# Designing a nanobody against a PqqD family protein

The target is a PqqD family protein from Candidatus Gottesmanbacteria, possibly a single domain of it, and the starting design is a 116-residue nanobody.

Target sequence: MGWAHHISRGKVMKKITVNKGFVSRKLGKKTMIFDGEKSLLITLNETASEIFKRLLKGEGKEEITLFLKSEYGLNNDTAKRDVDDFLKVLAKENIISIGNKADHG

Starting design: QVQLVESGGGLVRTGGSLRLSCAASGSTLIGAIRKWYRQAPGLQREWIATIDSDGRTSYASSVEGRFTGSRENEETVYLYLNNLEPEDTAVYYCEVSLKFIPGTYWGQGTQVTVSS

Folding the sequences together gives this model.
């Protein structure tokens, strides 16, 4: 909802937008993501579910990286890689869009 | 859902070589760790190689210097088996562990038979 208006002022940063037409449902500590016709698209494990939840709240790459470092004890390089890899997973499934400099969806 | 297909096994003589392939599909494999295991008749499954998301490899001491793993792309990895010995006779399995999706996935295996 409102996270699409979060713009990093004064920084050259990629913007992450969650695309429309997807529904997520929690099942225990996991998240199931469906396309809009209830076809199961992907199931996320506990860590990925928390990352996804933060994306939906409007957190960016840097904020999520810091979360992984503090909550899971990851070193900086590992946390950055996990965030980057997860965002690529979601982008490949067309759940998010990355690299939007002008418009925020 | 991840689907894995191993291939490239066969019958070779001692000292021969084979290239095993593992093709994965069904979900994004970004960040996935790929492993090779083998199981000889009557023995427990043995880890033999890991290929991480960067293509870096590690090997069990039993195959050091003879086997080489490589990543072609997100979907496909290889295991090059060189200087094969009868003790390498086994069904070879590929495993994928996805970083963000629950569970571990395995293929059906490919038979390698090394004759004297």
């Amino acid at each position: 909802m409102g996270w699409a208006h979060h713009i990093s002022r004064g920084k050259v940063m990629k913007k992450i937008t969650v695309n429309k037409g997807f529904v997520s449902r929690k099942l225990g500590k996991k998240t199931m993501i469906f396309d809009g016709e209830k076809s199961l698209l992907i199931t996320l494990n506990e860590t990925a579910s928390e990352i996804f939840k933060r994306l939906l709240k409007g957190e960016g790459k840097e904020e999520i990286t810091l979360f992984l470092k503090s909550e899971y004890g990851l070193n900086n390089d590992t946390a950055k890689r996990d965030v980057d890899d997860f965002l690529k997973v979601l982008a490949k499934e067309n759940i998010i869009s990355i690299g939007n400099k002008a418009d925020h969806g | 859902q991840v689907q894995l297909v191993e291939s490239g096994g066969g019958l070779v003589r001692t000292g021969g070589s084979l290239r095993l392939s593992c093709a994965a599909s069904g979900s994004t494999l970004i960040g996935a760790i790929r492993k090779w295991y083998r199981q000889a008749p009557g023995l427990q499954r043995e880890w033999i190689a890991t290929i991480d998301s960067d293509g870096r490899t590690s090997y069990a001491s039993s195959v050091e210097g003879r086997f080489t793993g490589s990543r072609e792309n997100e979907e496909t990895v290889y295991l090059y088996l060189n200087n094969l010995e009868p003790e390498d006779t086994a069904v070879y399995y590929c495993e994928v562990s996805l970083k963000f999706i629950p569970g571990t996935y395995w293929g059906q295996g490919t038979q390698v038979t090394v004759s004297s």

Every structure and binding outcome here is computed, not measured. Numbering runs sequentially along each chain rather than following an antibody scheme. Mutations are always in the nanobody, and each design is compared with the parent sequence, the best so far.

The nanobody sits across a helical face and a neighbouring strand. In CDR3, Phe100 lies among the target's Ala48, Asp82, Asp85, Phe86 and Val89, hydrogen bonding backbone to backbone with target Asn45. Lys99 forms salt bridges with target Asp82 and Asp85, while Ile101 and Pro102 follow the strand. CDR1's Thr28 and Ile30 rest around target Val89, and CDR2's Asp54 pairs with target Arg81.

## Gly31→Val/Asp54→Asn/Phe100→Val

If these mutations are introduced, is binding predicted to drop?

Result: Yes, it is predicted to drop, and no reliable pose emerges. Asn54 lacks the charge that paired with target Arg81, Val100 offers less nonpolar surface than phenylalanine, and Val31 adds bulk near target Asp85. Any of these could contribute, and the parent stays.

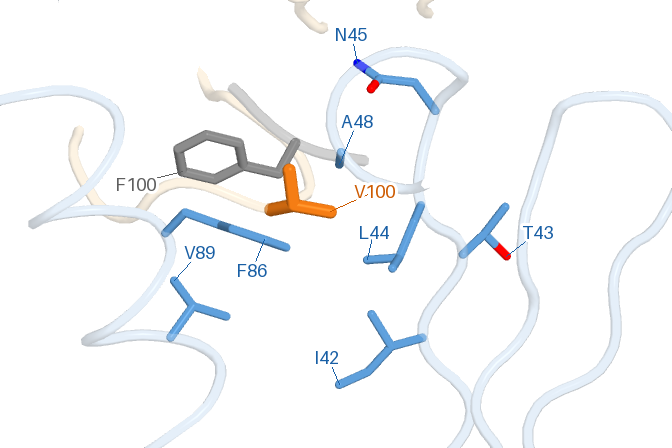
Phe100→Val near target Asn45, Phe86 and Val89, with the old side chain gray, the new one orange and target residues blue. Each close-up shows one of several predicted models, with close polar atoms joined by dashes; the discussion ignores those that don't recur across predictions.

## Asp54→Leu/Lys99→His

Does this pair deserve priority when choosing binders to make?

Result: No, predicted binding falls, and the nanobody cannot be placed with confidence. Leucine and a mostly neutral histidine probably forfeit the salt bridges to the target's Arg81, Asp82 and Asp85. The parent is kept.

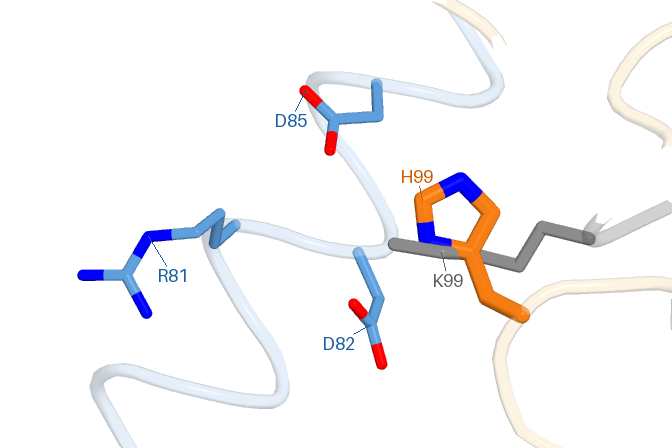
Lys99→His beside target Arg81, Asp82 and Asp85.

## Thr28→Ile/Phe100→Asp

Do these mutations tighten or loosen the modelled complex?

Result: They loosen the modelled complex, leaving its pose uncertain. Asp100 would put negative charge into a partly hydrophobic site bordered by target aspartates, a plausible penalty. Ile28, near target Val89, may also contribute. Neither is retained.

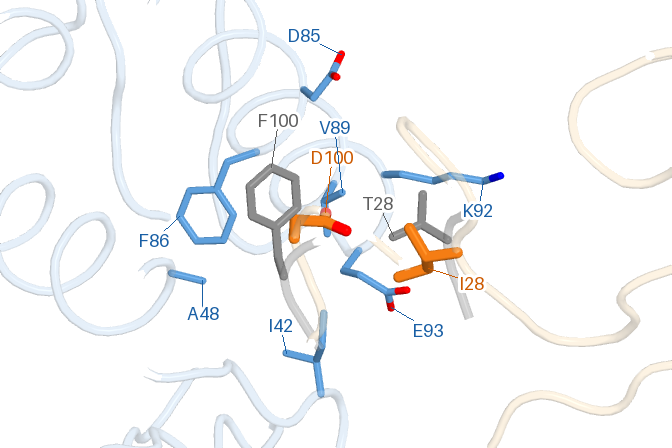
Phe100→Asp and Thr28→Ile laid onto the parent's pose, near target Phe86, Val89 and Glu93.

## Ser27→Met/Ile101→Leu/Pro102→Glu

What is the net effect of these mutations on predicted binding?

Result: A net gain in predicted binding. Ser27 only grazed target Glu93, whereas the longer Met27 rests against it and target Ile42. Leu101 keeps target Ile42 and adds Leu44. Glu102 gives up proline's contact with target Leu44 but forms a salt bridge with Lys30 and a backbone hydrogen bond with Thr43. Proline lacks an amide hydrogen, so replacing it may allow that pairing.

The nanobody's Thr28 also gains a backbone hydrogen bond to target Glu93. No single mutation can take the credit, and all three enter the parent sequence.

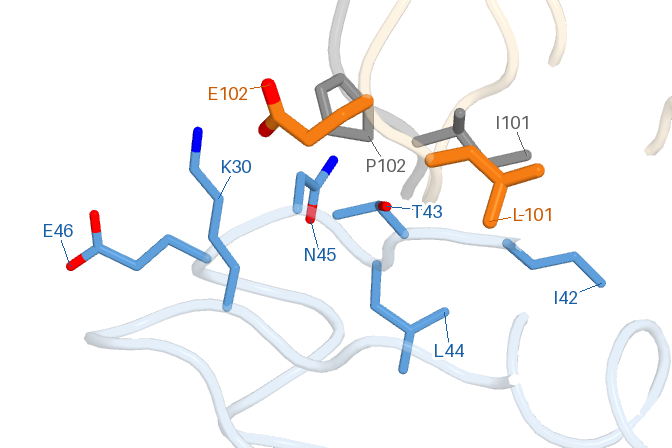
Pro102→Glu and Ile101→Leu along target Lys30, Ile42, Thr43 and Leu44.

## Met27→Val/Thr28→Ile/Ile30→Leu

Suppose these CDR1 mutations are made. Is binding expected to weaken?

Result: Yes, it is expected to weaken. Val27 keeps methionine's contacts and adds target Leu40, and Leu30 touches the same residues as isoleucine. Ile28, however, loses threonine's hydrogen bonds to target Glu93 and its contact with Lys92. That is a likely cause, though not isolated. The parent stands.

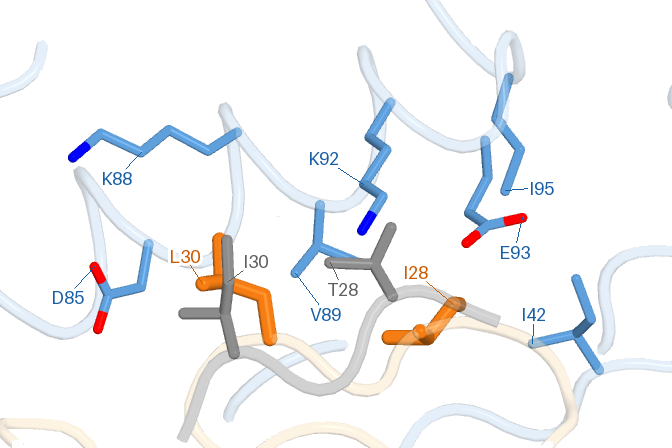
Thr28→Ile and Ile30→Leu near target Val89, Lys92 and Glu93.

## Thr28→Asn/Phe100→Gly/Glu102→Tyr

Should I put this variant high on the list to make?

Result: No, predicted binding falls sharply, with no dependable pose. Gly100 removes the ring that lay against target Phe86 and Val89, probably leaving a cavity. The other mutations may disturb the polar links to target Glu93 and Lys30. All are discarded.

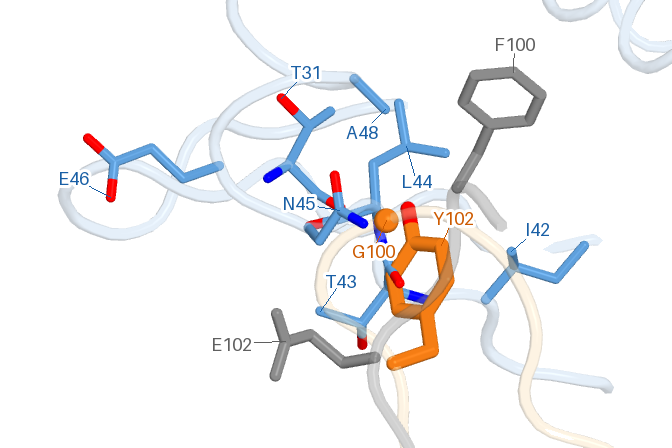
Glu102→Tyr and Phe100→Gly laid onto the parent's pose, near target Thr43, Asn45 and Ala48.

## Leu98→Thr/Phe100→Tyr

In the model, does this pair make the complex tighter or looser?

Result: The modelled complex tightens. Leu98 had no consistent target contact, and Thr98 just brushes target Asn45. Tyr100 keeps the backbone bond to target Asn45 and the packing on Phe86 and Val89, but loses Ala48, Asp82 and Asp85. Lys99 loses its bridge to target Asp85, and Met27 and Thr28 stop packing against target Glu93. These contacts do not explain the gain. Both mutations carry forward.

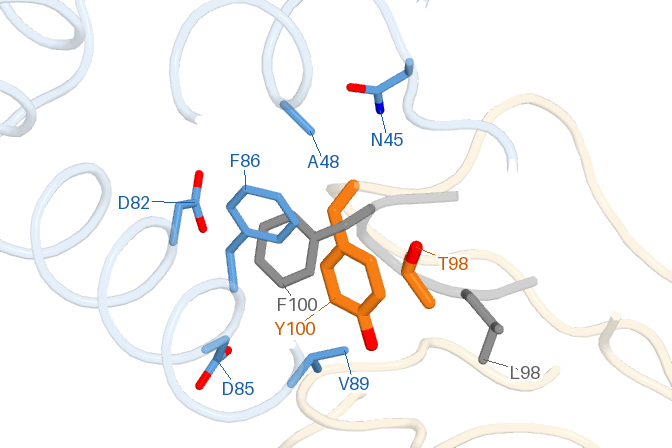
Phe100→Tyr and Leu98→Thr near target Asn45, Phe86 and Val89.

## Gly31→Arg

How does predicted binding change overall with this mutation?

Result: Predicted binding improves. Gly31 scarcely reached target Asp85, while Arg31 packs against it and forms a salt bridge. It also lies against target Arg81, but the new pairing apparently outweighs that like charge. Met27 and Thr28 regain their packing on target Glu93. Arg31 joins the parent sequence.

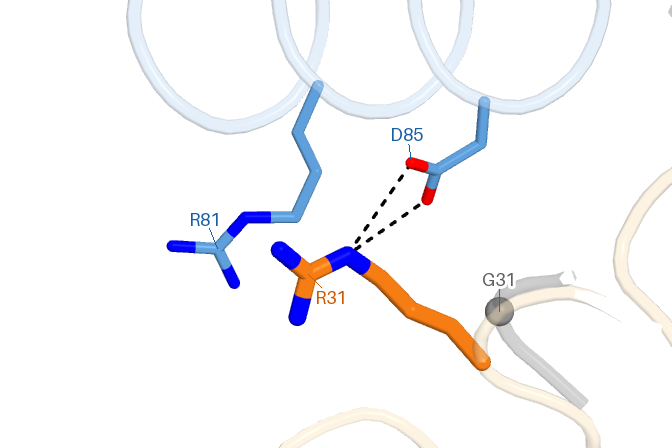
Gly31→Arg beside target Arg81 and Asp85.

## Tyr100→Phe

Assume phenylalanine returns to this position. Is binding predicted to drop?

Result: Yes, it is predicted to drop. Phe100 regains target Ala48, Asp82 and Asp85 but loses Val89, so touching more residues is no guarantee of improvement. This single mutation shows a preference for tyrosine in this parent, perhaps because its ring sits better against target Val89. Tyr100 stays.

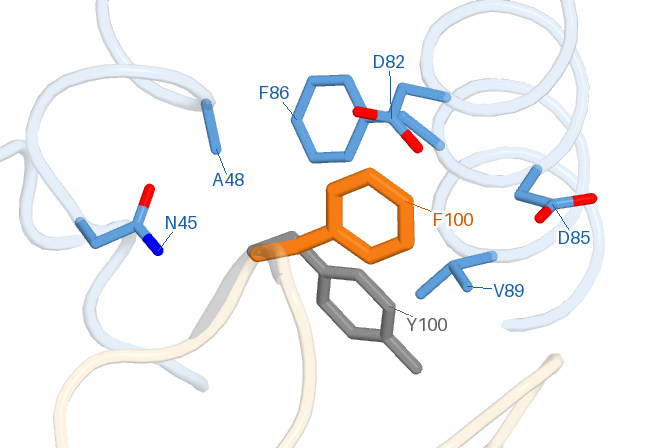
Tyr100→Phe among target Ala48, Asp82, Asp85, Phe86 and Val89.

## Tyr100→Asn

Is this mutation worth prioritizing?

Result: No, predicted binding falls steeply and the pose becomes unreliable. Asparagine could still offer a backbone bond to target Asn45, but its small polar side chain cannot cover Phe86 and Val89 as a ring does. That packing appears central, and the parent is unchanged.

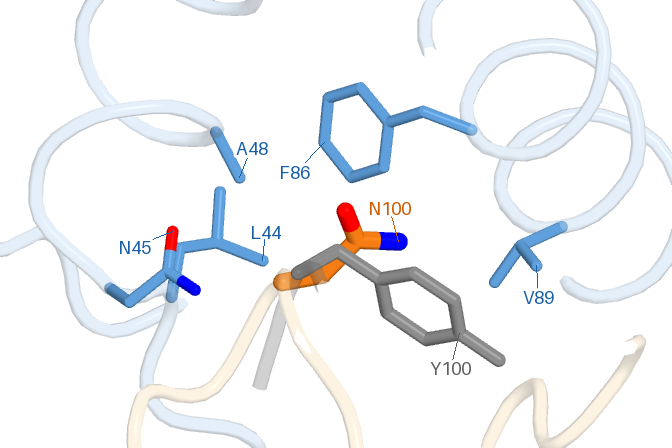
Tyr100→Asn laid onto the parent's pose, near target Asn45, Phe86 and Val89.

## Ile30→Thr/Arg31→Lys

Does the computed complex tighten or loosen with these mutations?

Result: It loosens greatly in the model, with no trustworthy placement. Thr30 offers less hydrophobic surface to target Lys88 and Val89. Lys31 keeps the positive charge but may not reproduce arginine's pairing with target Asp85. The effects cannot be separated, and neither mutation is kept.

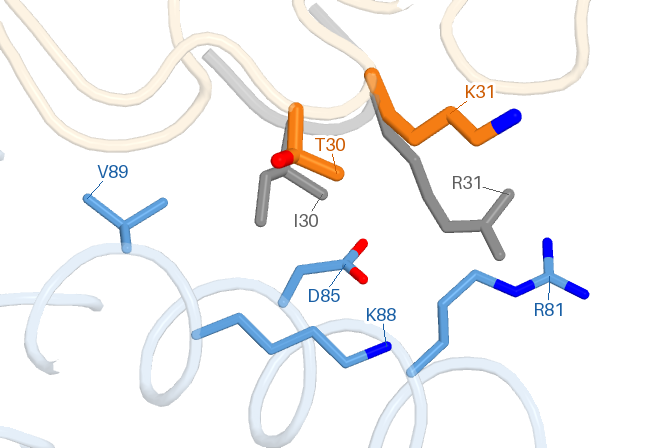
Ile30→Thr and Arg31→Lys laid onto the parent's pose, near target Arg81, Asp85, Lys88 and Val89.

## Thr28→Ser/Arg31→Ser/Glu102→His

What do these mutations together do to predicted binding?

Result: They bring a large net loss in predicted binding, and no pose is convincing. Ser31 and His102 cannot supply the salt bridges to target Asp85 and Lys30, while Ser28 trims a methyl group near target Val89. The losses may add up. The parent remains.

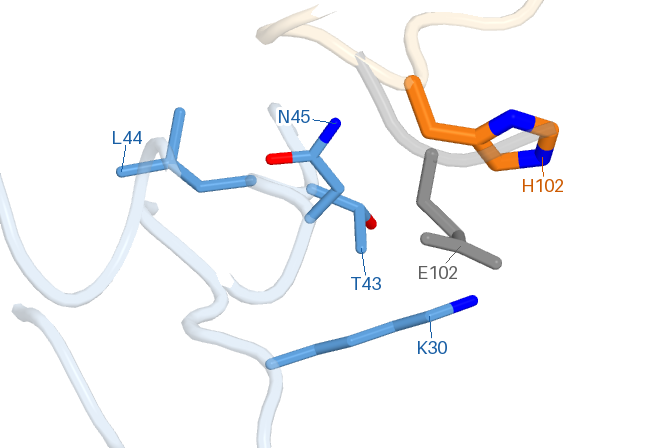
Glu102→His beside target Lys30, Thr43 and Asn45.

## Thr28→Ser/Asp54→Glu/Leu101→Phe

With these mutations in place, is binding expected to fall?

Result: Yes, it is expected to fall a long way, although most contacts survive. Ser28 keeps the backbone bond to target Glu93 but loses threonine's other hydrogen bond there. Glu54 still pairs with target Arg81. Phe101 adds target Leu44 and Val89, while Met27 loses target Ile42, possibly through crowding. The contacts do not fully explain so large a drop, and the parent is retained.

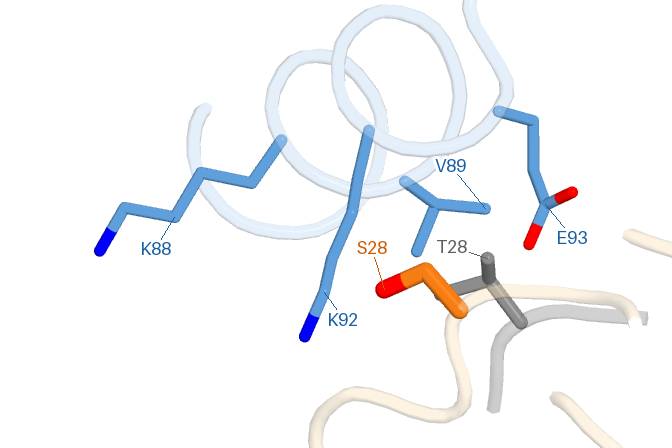
Thr28→Ser near target Val89, Lys92 and Glu93.

## Glu102→Gln

Should I favor this variant when picking binders to make?

Result: There is no particular reason to, as predicted binding is about level. Gln102 loses the salt bridge to target Lys30 but keeps the packing on Lys30, Thr43 and Asn45 and the backbone bond to Thr43. Met27 also slips off target Glu93. The charge at 102 seems dispensable, though the parent keeps Glu102.

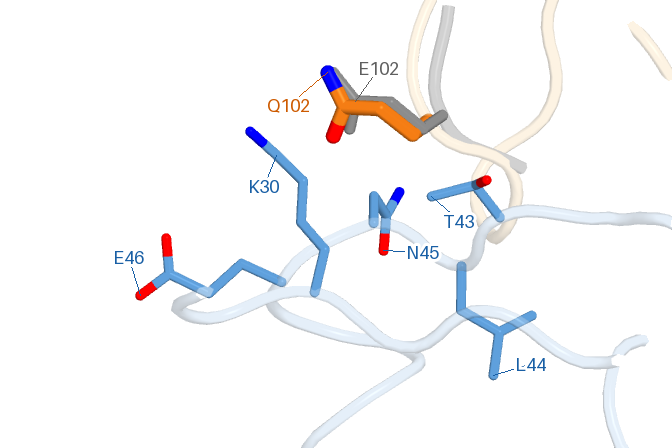
Glu102→Gln beside target Lys30, Thr43 and Asn45.

## Thr28→Ser/Arg31→His/Tyr100→Glu

Is the modelled complex tighter or looser after these mutations?

Result: It is far looser in the model, and its arrangement is uncertain. Glu100 would bring charge against target Phe86 and Val89, His31 probably loses the bridge to target Asp85, and Ser28 may weaken the link to target Glu93. None is adopted.

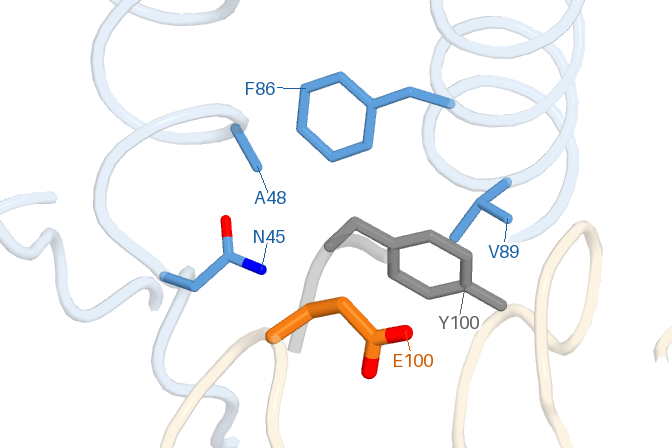
Tyr100→Glu laid onto the parent's pose, near target Asn45, Phe86 and Val89.

## Glu102→Leu

What is the predicted net effect of this mutation?

Result: A net loss in predicted binding. Leu102 keeps the backbone bond to target Thr43 but loses the Lys30 salt bridge and the Asn45 contact. Since glutamine manages without the bridge, reach or polarity near target Asn45 probably matters more. Glu102 stays.

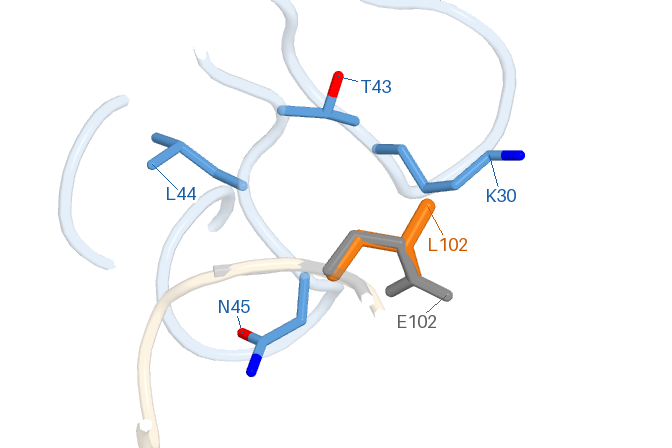
Glu102→Leu beside target Lys30, Thr43 and Asn45.

## The best design

The best design carries Ser27→Met/Gly31→Arg/Leu98→Thr/Phe100→Tyr/Ile101→Leu/Pro102→Glu. It is predicted to bind far better than the start, with a confidently modelled interface that includes a backbone hydrogen bond between its framework Gln1 and target Leu41.

Final sequence: QVQLVESGGGLVRTGGSLRLSCAASGMTLIRAIRKWYRQAPGLQREWIATIDSDGRTSYASSVEGRFTGSRENEETVYLYLNNLEPEDTAVYYCEVSTKYLEGTYWGQGTQVTVSS

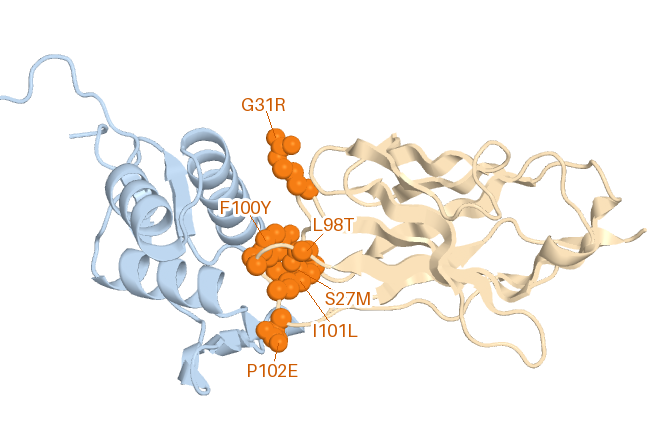
The whole final complex, with the target pale blue, the nanobody pale orange and side chains that differ from the start as orange spheres.

## What does this target want from a binder?

The predictions favor an aromatic ring at nanobody position 100, tyrosine over phenylalanine, against target Phe86 and Val89. They favor arginine at 31 to pair with target Asp85, and a long polar residue at 102, glutamate or glutamine, with its backbone bonded to target Thr43.

With less certainty, since these positions only changed in combination, they favor Thr28 for hydrogen bonding to target Glu93, Ile30 against target Val89, and hydrophobic Met27 and Leu101 over target Ile42. The same caution applies to keeping Asp54 and Lys99 opposite target Arg81 and Asp82.

The predictions argue against small or acidic residues at 100, leucine at 102, and combinations that strip away the salt bridges to the target's helical face.